# Reading a nanobody interface, mutation by mutation

The target is a bacterial DUF4258 domain-containing protein, and the binder is a 120-residue nanobody. All structures and binding outcomes here come from computation, not measurement.

Target sequence: MIKPEELRKLCTDDTIYLTQHYLLRMRERGIKYQDIKTVLLNGDIIEQYEDDTPFPSCLVMGLTISGKFLHVVCGIGNGLIHVITAYYPSLDKFEDDYKTRKGR

Starting nanobody: QVQLVESGGGMVQPGGSLRLSCAASGFTFSSYIMSWVRRAPGKGPEWVSDIEPRVGPTWYADSVKGRFTISRDNAKNTLYLQMNSLKPEDTALYYCARGDPYNNSGYSHWGQGTQVTVSS

Backbone model:
């Protein structure tokens, strides 16, 4: 289980890792690295994925610099935060709080 | 022994539809980003669509937005691509790929591909 203090401790430019492939993908979605970092630093862990490999991962929800809700999925391993993906959540899949998955 | 096996390709006239399937095995399918990537004759690979793990968001290349729909059935370990309003430009070998956010290449495994040919 990933703890918020683990995220805050590792939320630096030297300890956040995002592959070149997924960096390009995030840019195509209009998501900047600084928005991901802001969410990891200030956001709430809303789901835990303890069975993920190679490292357990979690879903973090927070606000971008411009104030939009952003979801960031990340794992912690080898002294790094590994950014898996990020996206703007939709009300098709989440309740009004952007934290609770709809039952359908 | 991760396996990805595409099917559903074929020849179709412009404006037609096809549905591609990708049967996955040897891994926890629902935990992975899954992608469709295509390769037209004489061209390099072109990303088509992603679907995030679990019941996650979908993303499309601009060239296919509004015409193609990616989906997944996690209970059947199957990825789908519904292709509508097909154009000759969509002619390509279509690959199912497993995303790998820990690898700079972006993908860990590929299927053998299924051919889609759009011509009159």
């Amino acid at each position: 289980m990933i703890k918020p203090e683990e995220l805050r401790k590792l939320c630096t430019d030297d300890t956040i890792y995002l592959t070149q492939h997924y960096l390009l993908r995030m840019r195509e979605r209009g998501i900047k690295y600084q928005d991901i970092k802001t969410v990891l630093l200030n956001g709430d862990i809303i789901e835990q994925y303890e069975d993920d490999t190679p490292f357990p991962s979690c879903l973090v929800m927070g606000l971008t610099i411009s104030g939009k809700f952003l979801h960031v999925v990340c794992g912690i391993g080898n002294g790094l935060i590994h950014v898996i993906t990020a996206y703007y959540p939709s009300l098709d899949k989440f309740e009004d709080d952007y934290k609770t998955r709809k039952g359908r | 022994q991760v396996q990805l096996v595409e099917s559903g390709g074929g020849m179709v006239q412009p404006g037609g539809s096809l549905r591609l399937s990708c049967a996955a095995s040897g891994f926890t399918f629902s935990s992975y980003i899954m992608s469709w990537v295509r390769r037209a004759p004489g061209k390099g690979p072109e990303w088509v669509s992603d679907i995030e793990p679990r019941v996650g968001p979908t993303w499309y290349a601009d060239s296919v937005k509004g015409r193609f729909t990616i989906s997944r059935d996690n209970a059947k370990n199957t990825l789908y691509l519904q292709m509508n309003s097909l154009k000759p430009e969509d002619t390509a070998l279509y690959y199912c790929a497993r995303g790998d956010p820990y690898n700079n290449s972006g993908y860990s495994h590929w299927g053998q591909g299924t051919q889609v040919t759009v011509s009159s």

Numbering runs sequentially along each chain, without an antibody scheme. In the starting design, CDR2 supplies the salt bridges: binder Asp50 pairs with target Arg25 and Arg29, binder Glu52 with target Arg29, and binder Arg54 with target Asp52. Binder Pro57 and Trp59 rest on target Tyr87. CDR1 touches target Tyr22, while CDR3 covers a patch including target His21, Tyr22, His82 and Ile84.

Mutations are always in the binder. Each variant is built from, and compared with, the parent sequence, meaning the best design so far.

## 1. p.Asp50Glu + p.Arg54Tyr

Problem: Binder Asp50 pairs with target Arg25 and Arg29, while binder Arg54 lies against target Tyr49 and pairs with target Asp52. What happens with a longer acid and a neutral ring?

Solution: The variant ranks lower and is dropped. It has no reliable pose, though disturbed charge pairing is a plausible cause.

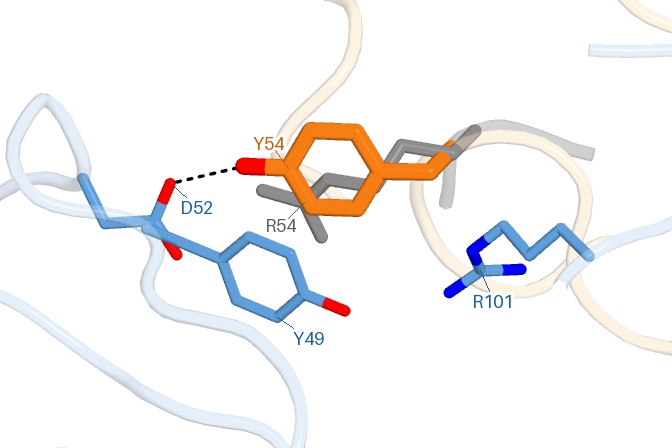
The p.Arg54Tyr site with target Tyr49, Asp52 and Arg101, showing the old side chain in gray, the new in orange and target residues in blue. The close-ups each come from a single predicted structure, whose polar contacts are dashed; some don't hold up in repeat predictions, and the text doesn't count them.

## 2. p.Asn104Leu

Problem: In CDR3, Asn104 hydrogen-bonds to target Tyr17 and the backbone of target Gln20. How does similarly sized, nonpolar leucine fare?

Solution: It is predicted to impair binding, so asparagine stays. The pose is uncertain, but leucine's side chain cannot form hydrogen bonds, which may explain the loss.

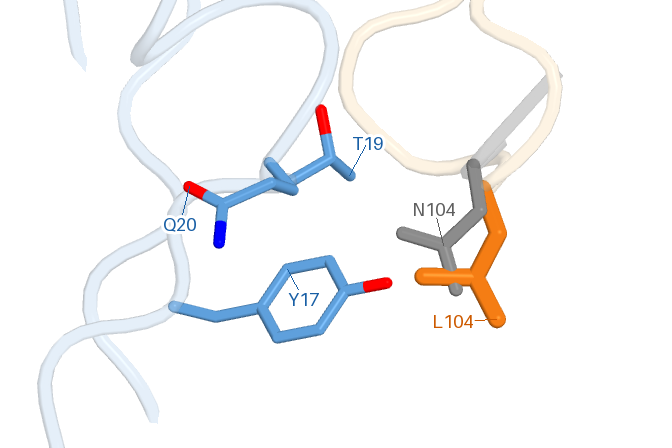
Mutation p.Asn104Leu beside target Tyr17, Thr19 and Gln20.

## 3. p.Gly106Arg

Problem: Gly106 in CDR3 only grazes target His21 and Tyr22. What does a long, positive side chain do here?

Solution: The modelled interaction gets stronger, and Arg106 enters the parent sequence. It lies against target His21, and binder Asp100 gains a backbone hydrogen bond with target Tyr22. These additions apparently outweigh two lost contacts, binder Asn104 with target Gln20 and binder Tyr107 with target His21.

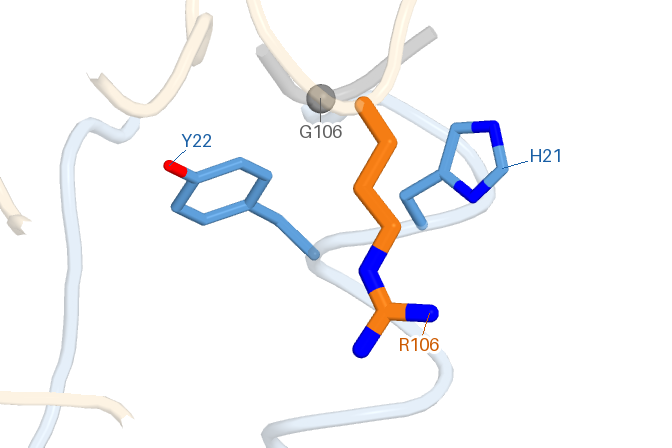
Mutation p.Gly106Arg with target His21 and Tyr22.

## 4. p.Ser31Thr + p.Glu52Asn

Problem: Ser31 in CDR1 hydrogen-bonds to target Asp52. Binder Glu52 pairs with target Arg29 and hydrogen-bonds to target Thr85. What if serine gains a methyl group and glutamate becomes a shorter amide?

Solution: The predicted loss is large, and neither mutation is kept. No dependable pose emerges. Removing a charge partner of target Arg29 could be responsible, but so could the branched threonine.

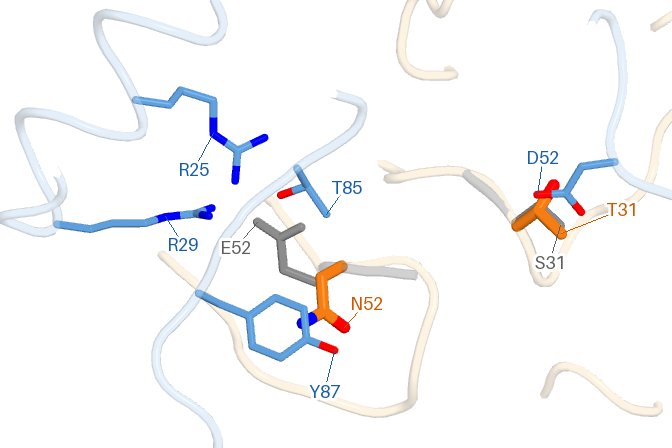
Mutations p.Ser31Thr + p.Glu52Asn, laid onto the parent's pose, with target Arg25, Arg29, Asp52, Thr85 and Tyr87.

## 5. p.Ile33Glu + p.Pro57Val

Problem: Ile33 in CDR1 leans on target Tyr22, and Pro57 in CDR2 on target Tyr87. How do an acid and a valine compare?

Solution: This variant is predicted to bind more tightly, and both mutations carry forward. Binder Glu33 forms salt bridges with target Arg25 and Arg29 and a hydrogen bond with target Thr85, while binder Glu52 gives up its bonds to the latter two. Binder Val57 still touches target Tyr87. An acid reaching both arginines is a likely benefit, although the two mutations are not tested separately.

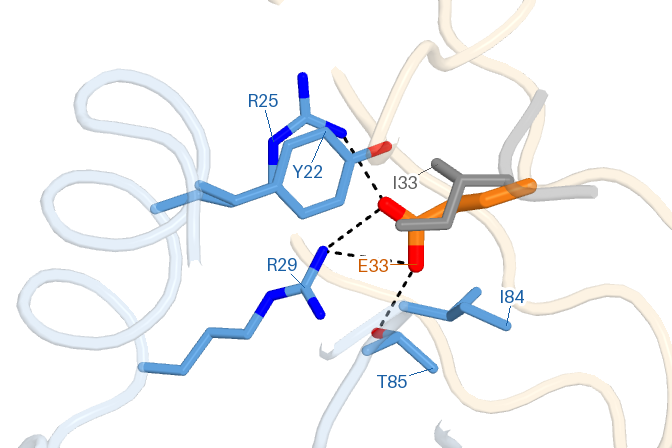
Mutation p.Ile33Glu among target Tyr22, Arg25, Arg29, Ile84 and Thr85.

## 6. p.Asp100Val + p.Arg106Tyr

Problem: In CDR3, Asp100 brushes target Tyr22. Binder Arg106 touches target His21 and pairs with target Glu28, but sits near the similarly charged target Arg25. What follows from removing both binder charges?

Solution: The variant ranks far lower and is discarded. Without a trustworthy pose the cause is unclear, but any relief of repulsion seems insufficient to offset the changes.

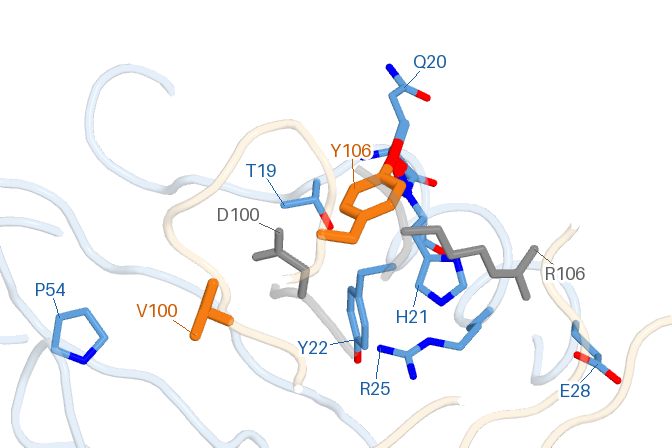
Mutations p.Asp100Val + p.Arg106Tyr near target His21, Tyr22, Arg25 and Glu28.

## 7. p.Pro101Tyr

Problem: Pro101 in CDR3 nestles against target Tyr22 and Ile84. How does this patch respond to a larger, aromatic ring?

Solution: Predicted binding is much weaker, so proline stays. Tyrosine touches the same residues, but binder Tyr102 loses target Ile84 and binder Arg106 loses its bridge to target Glu28. Compact, rigid proline may hold the loop in a shape that serves its neighbors.

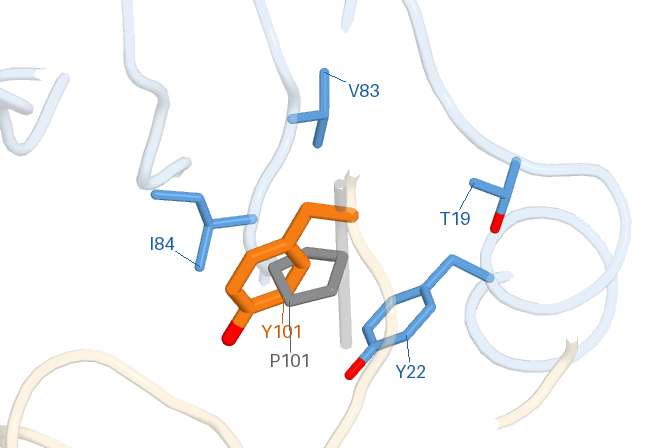
Mutation p.Pro101Tyr with target Thr19, Tyr22, Val83 and Ile84.

## 8. p.Glu52Tyr

Problem: Binder Glu52 now simply rests against target Tyr87. What does an aromatic residue do in its place?

Solution: The modelled interaction gets far weaker, and glutamate is retained. Tyrosine reaches target Val73, Thr85 and Tyr87, while binder Glu33 switches its hydrogen bond from target Thr85 to target Tyr22. The extra packing probably cannot make up for a disturbed polar network and less negative charge near the target's arginines.

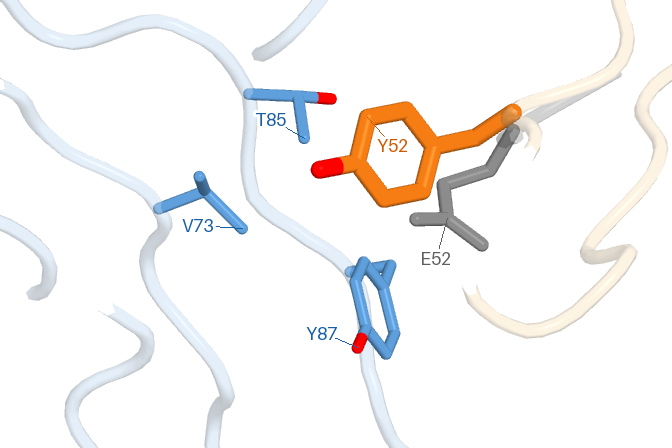
Mutation p.Glu52Tyr beside target Val73, Thr85 and Tyr87.

## 9. p.Ser31Tyr + p.Asp50Tyr

Problem: Binder Ser31 hydrogen-bonds to target Asp52, and binder Asp50 bridges target Arg25 and Arg29. What if both become tyrosine?

Solution: A large predicted loss leaves the parent sequence unchanged. The variant cannot be placed with confidence. Lost salt bridges and crowding by the rings are both possible causes.

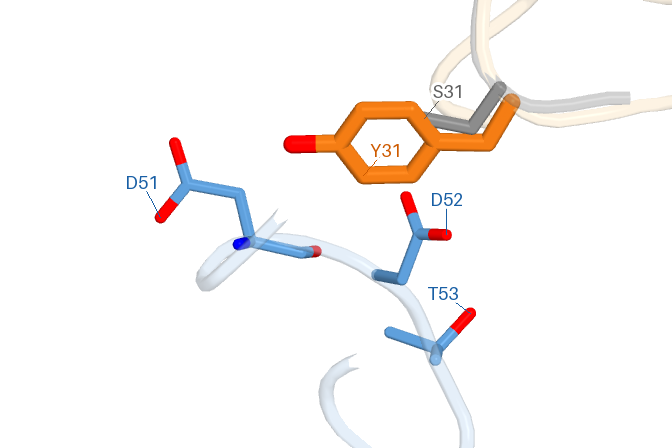
Mutation p.Ser31Tyr near target Asp51, Asp52 and Thr53.

## 10. p.Pro53Gly + p.Val55Phe

Problem: In CDR2, Pro53 makes no consistent target contact, while binder Val55 touches target Lys93 and Phe94. What comes of combining a flexible backbone with a bigger hydrophobic group?

Solution: The pair is predicted to improve binding and joins the parent sequence. Binder Phe55 settles against target Leu59, Phe94 and Arg101, whereas binder Gly53 has no lasting contact. The ring plausibly fills this largely nonpolar patch better, and glycine may let the loop adjust, but their contributions cannot be separated.

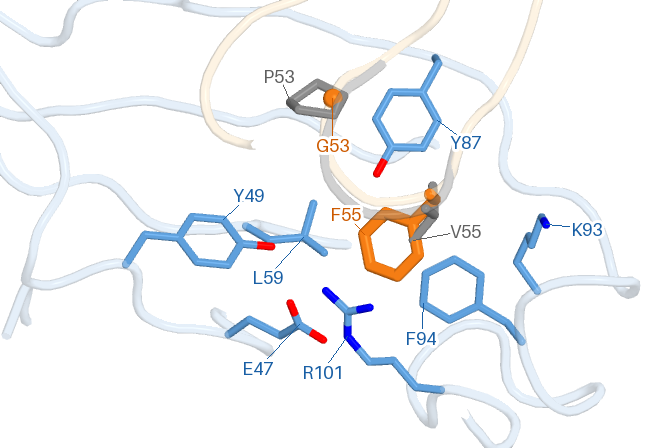
Mutations p.Pro53Gly + p.Val55Phe with target Leu59, Lys93, Phe94 and Arg101.

## 11. p.Asp100Glu + p.Pro101Ala

Problem: Binder Asp100 skims target Thr19 and Tyr22, and binder Pro101 sits against target Tyr22 and Ile84. How do a longer acid and a small alanine fare?

Solution: They rank far lower and are dropped. Binder Glu100 makes a backbone hydrogen bond with target Tyr22, but binder Ala101 hardly reaches target Ile84, and binder Ser31 and Glu33 lose hydrogen bonds. As in variant 7, proline's shape may be what is missed.

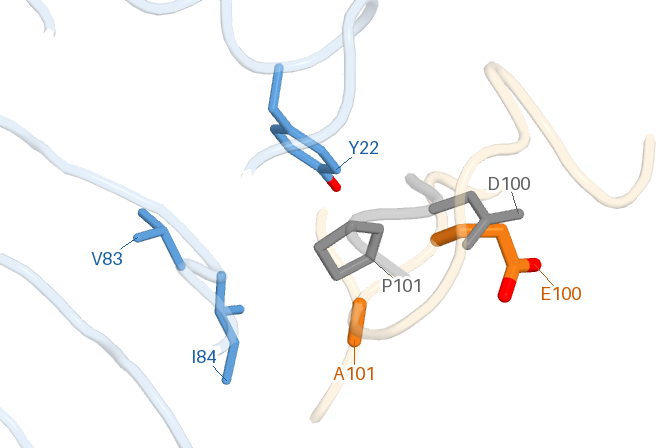
Mutations p.Asp100Glu + p.Pro101Ala beside target Tyr22, Val83 and Ile84.

## 12. p.Trp59Phe + p.Asn104Tyr

Problem: Trp59 in CDR2 lies against target Arg29 and Tyr87, while binder Asn104 now only brushes target Gln20 and His21. What happens when the first shrinks and the second grows?

Solution: The variant is predicted to bind much more weakly and is set aside. Its pose is unresolved, so a need for tryptophan's broad face remains only one possibility.

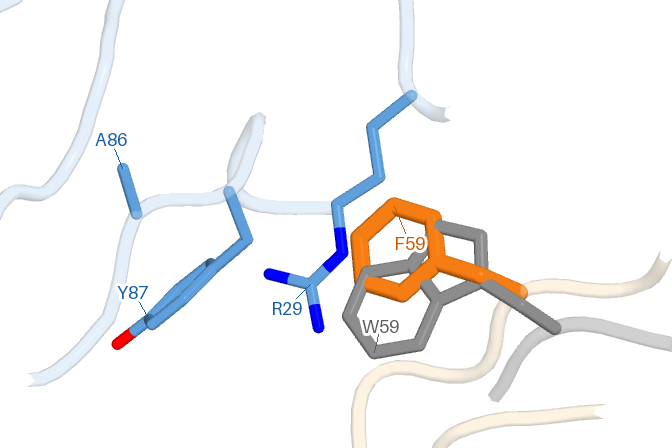
Mutation p.Trp59Phe with target Arg29, Ala86 and Tyr87.

## 13. p.Arg54Tyr

Problem: Binder Arg54 still contacts target Tyr49 and pairs with target Asp52. What does the tyrosine from variant 1 do alone?

Solution: It is predicted to impair binding severely, so arginine stays. There is no reliable pose, but this time the effect belongs to one mutation, and the likeliest reason is that tyrosine cannot form the salt bridge.

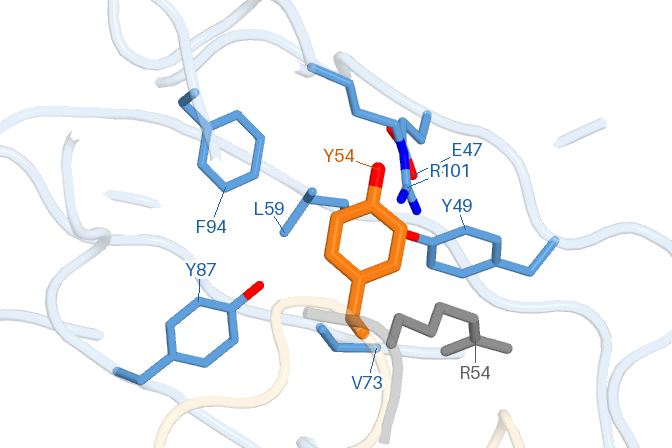
Mutation p.Arg54Tyr, laid onto the parent's pose, with target Glu47, Tyr49, Leu59, Val73, Tyr87, Phe94 and Arg101.

## 14. p.Asn103His + p.Tyr107Ser

Problem: In CDR3, Asn103 lightly touches target Tyr17 and Thr19, and binder Tyr107 grazes target Arg25. What do histidine and serine change?

Solution: The modelled interaction gets much weaker, and neither is kept. Histidine makes the same faint contacts, serine makes none that persist, and binder Glu33 loses its bridge to target Arg25. The local contacts do not explain so large a drop, which suggests an indirect effect.

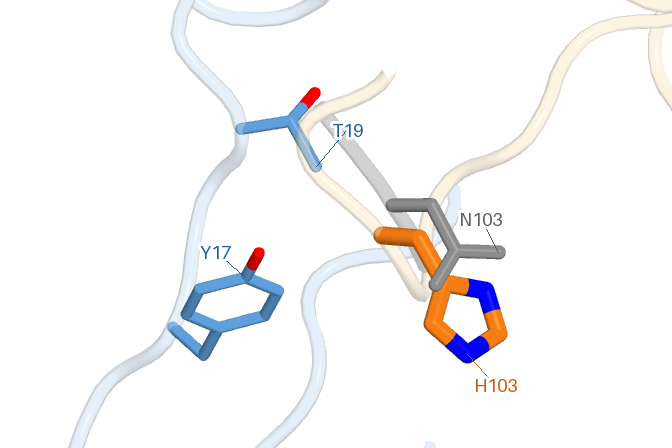
Mutation p.Asn103His near target Tyr17 and Thr19.

## 15. p.Arg106Gly

Problem: Binder Arg106 rests on target His21 and makes a backbone hydrogen bond with target Arg25, despite their like charges. How does glycine compare in the present parent sequence?

Solution: The reversion ranks lower, so arginine remains. Glycine scarcely meets target His21 and Tyr22. Binder Tyr107 picks up target His21 and Arg25, but binder Glu33 loses its bridge to that arginine. Binder Arg106 may therefore support the charge network as well as adding contact.

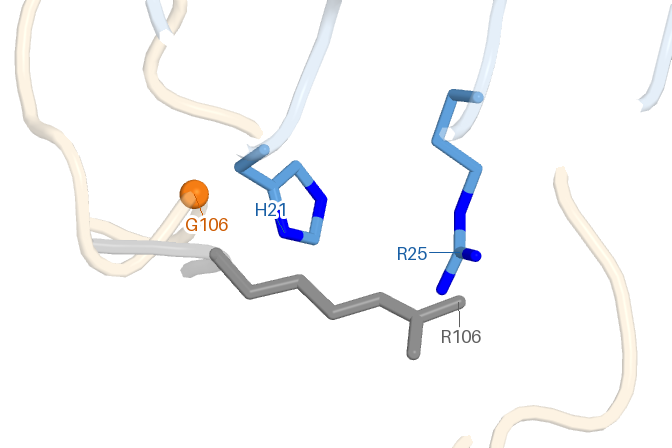
Mutation p.Arg106Gly with target His21 and Arg25.

## 16. p.Phe55Tyr + p.Arg106Gly

Problem: Binder Phe55 touches target Leu59, Phe94 and Arg101. What if it gains a hydroxyl while binder Arg106, beside target His21 and Arg25, becomes glycine?

Solution: The result is a predicted loss, and the parent sequence stands. Binder Tyr55 keeps the ring's contacts and hydrogen-bonds to target Glu47, but binder Glu33 again loses its bridge to target Arg25. The new bond apparently does not compensate for the reversion.

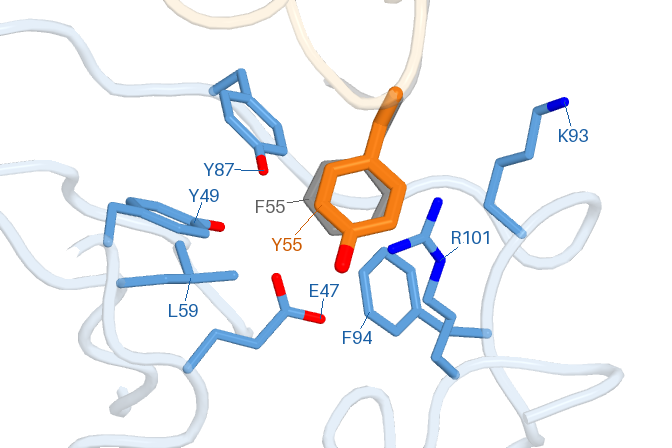
Mutation p.Phe55Tyr among target Glu47, Leu59, Phe94 and Arg101.

## 17. p.Thr58Val + p.Arg106Gly

Problem: Thr58 in CDR2 has no persistent target contact, whereas binder Arg106 meets target His21 and Arg25. How does a nonpolar valine combine with the glycine reversion?

Solution: This variant is predicted to bind more weakly and is not adopted. Valine finds no stable partner, glycine makes only slight contact, and the bridge from binder Glu33 to target Arg25 disappears again. The reversion could account for the loss by itself.

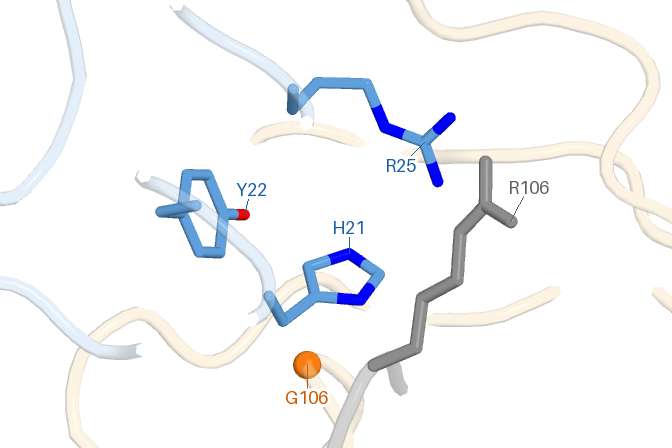
Mutation p.Arg106Gly beside target His21, Tyr22 and Arg25.

## What this target wants

The best design carries p.Ile33Glu + p.Pro53Gly + p.Val55Phe + p.Pro57Val + p.Gly106Arg. It ranks far higher than the start, with a confidently predicted interface.

Final nanobody: QVQLVESGGGMVQPGGSLRLSCAASGFTFSSYEMSWVRRAPGKGPEWVSDIEGRFGVTWYADSVKGRFTISRDNAKNTLYLQMNSLKPEDTALYYCARGDPYNNSRYSHWGQGTQVTVSS

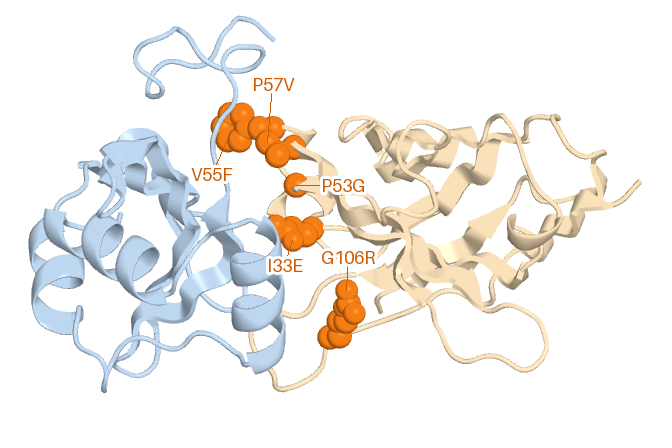
The final complex, with the target in pale blue, the binder in pale orange and side chains that differ from the start as orange spheres.

The predictions favor complementary charges: acids at binder positions 33 and 50 facing target Arg25 and Arg29, glutamate retained at binder position 52, and binder Arg54 facing target Asp52, which also hydrogen-bonds to the small, polar binder Ser31.

Around these charges, they favor well-fitted packing. Binder Phe55, introduced alongside Gly53, covers target Leu59, Phe94 and Arg101, while binder Val57 and Trp59 meet target Tyr87. In CDR3, the preferred arrangement has compact Pro101 against target Tyr22 and Ile84, aromatic binder Tyr102 beside it, and binder Arg106 reaching target His21.

The predictions argue against putting tyrosine in place of the charged CDR2 residues, replacing binder Pro101 or returning binder Arg106 to glycine. Even lightly contacting CDR3 residues deserve caution, and a new contact should always be weighed against the salt bridges and hydrogen bonds it may cost elsewhere.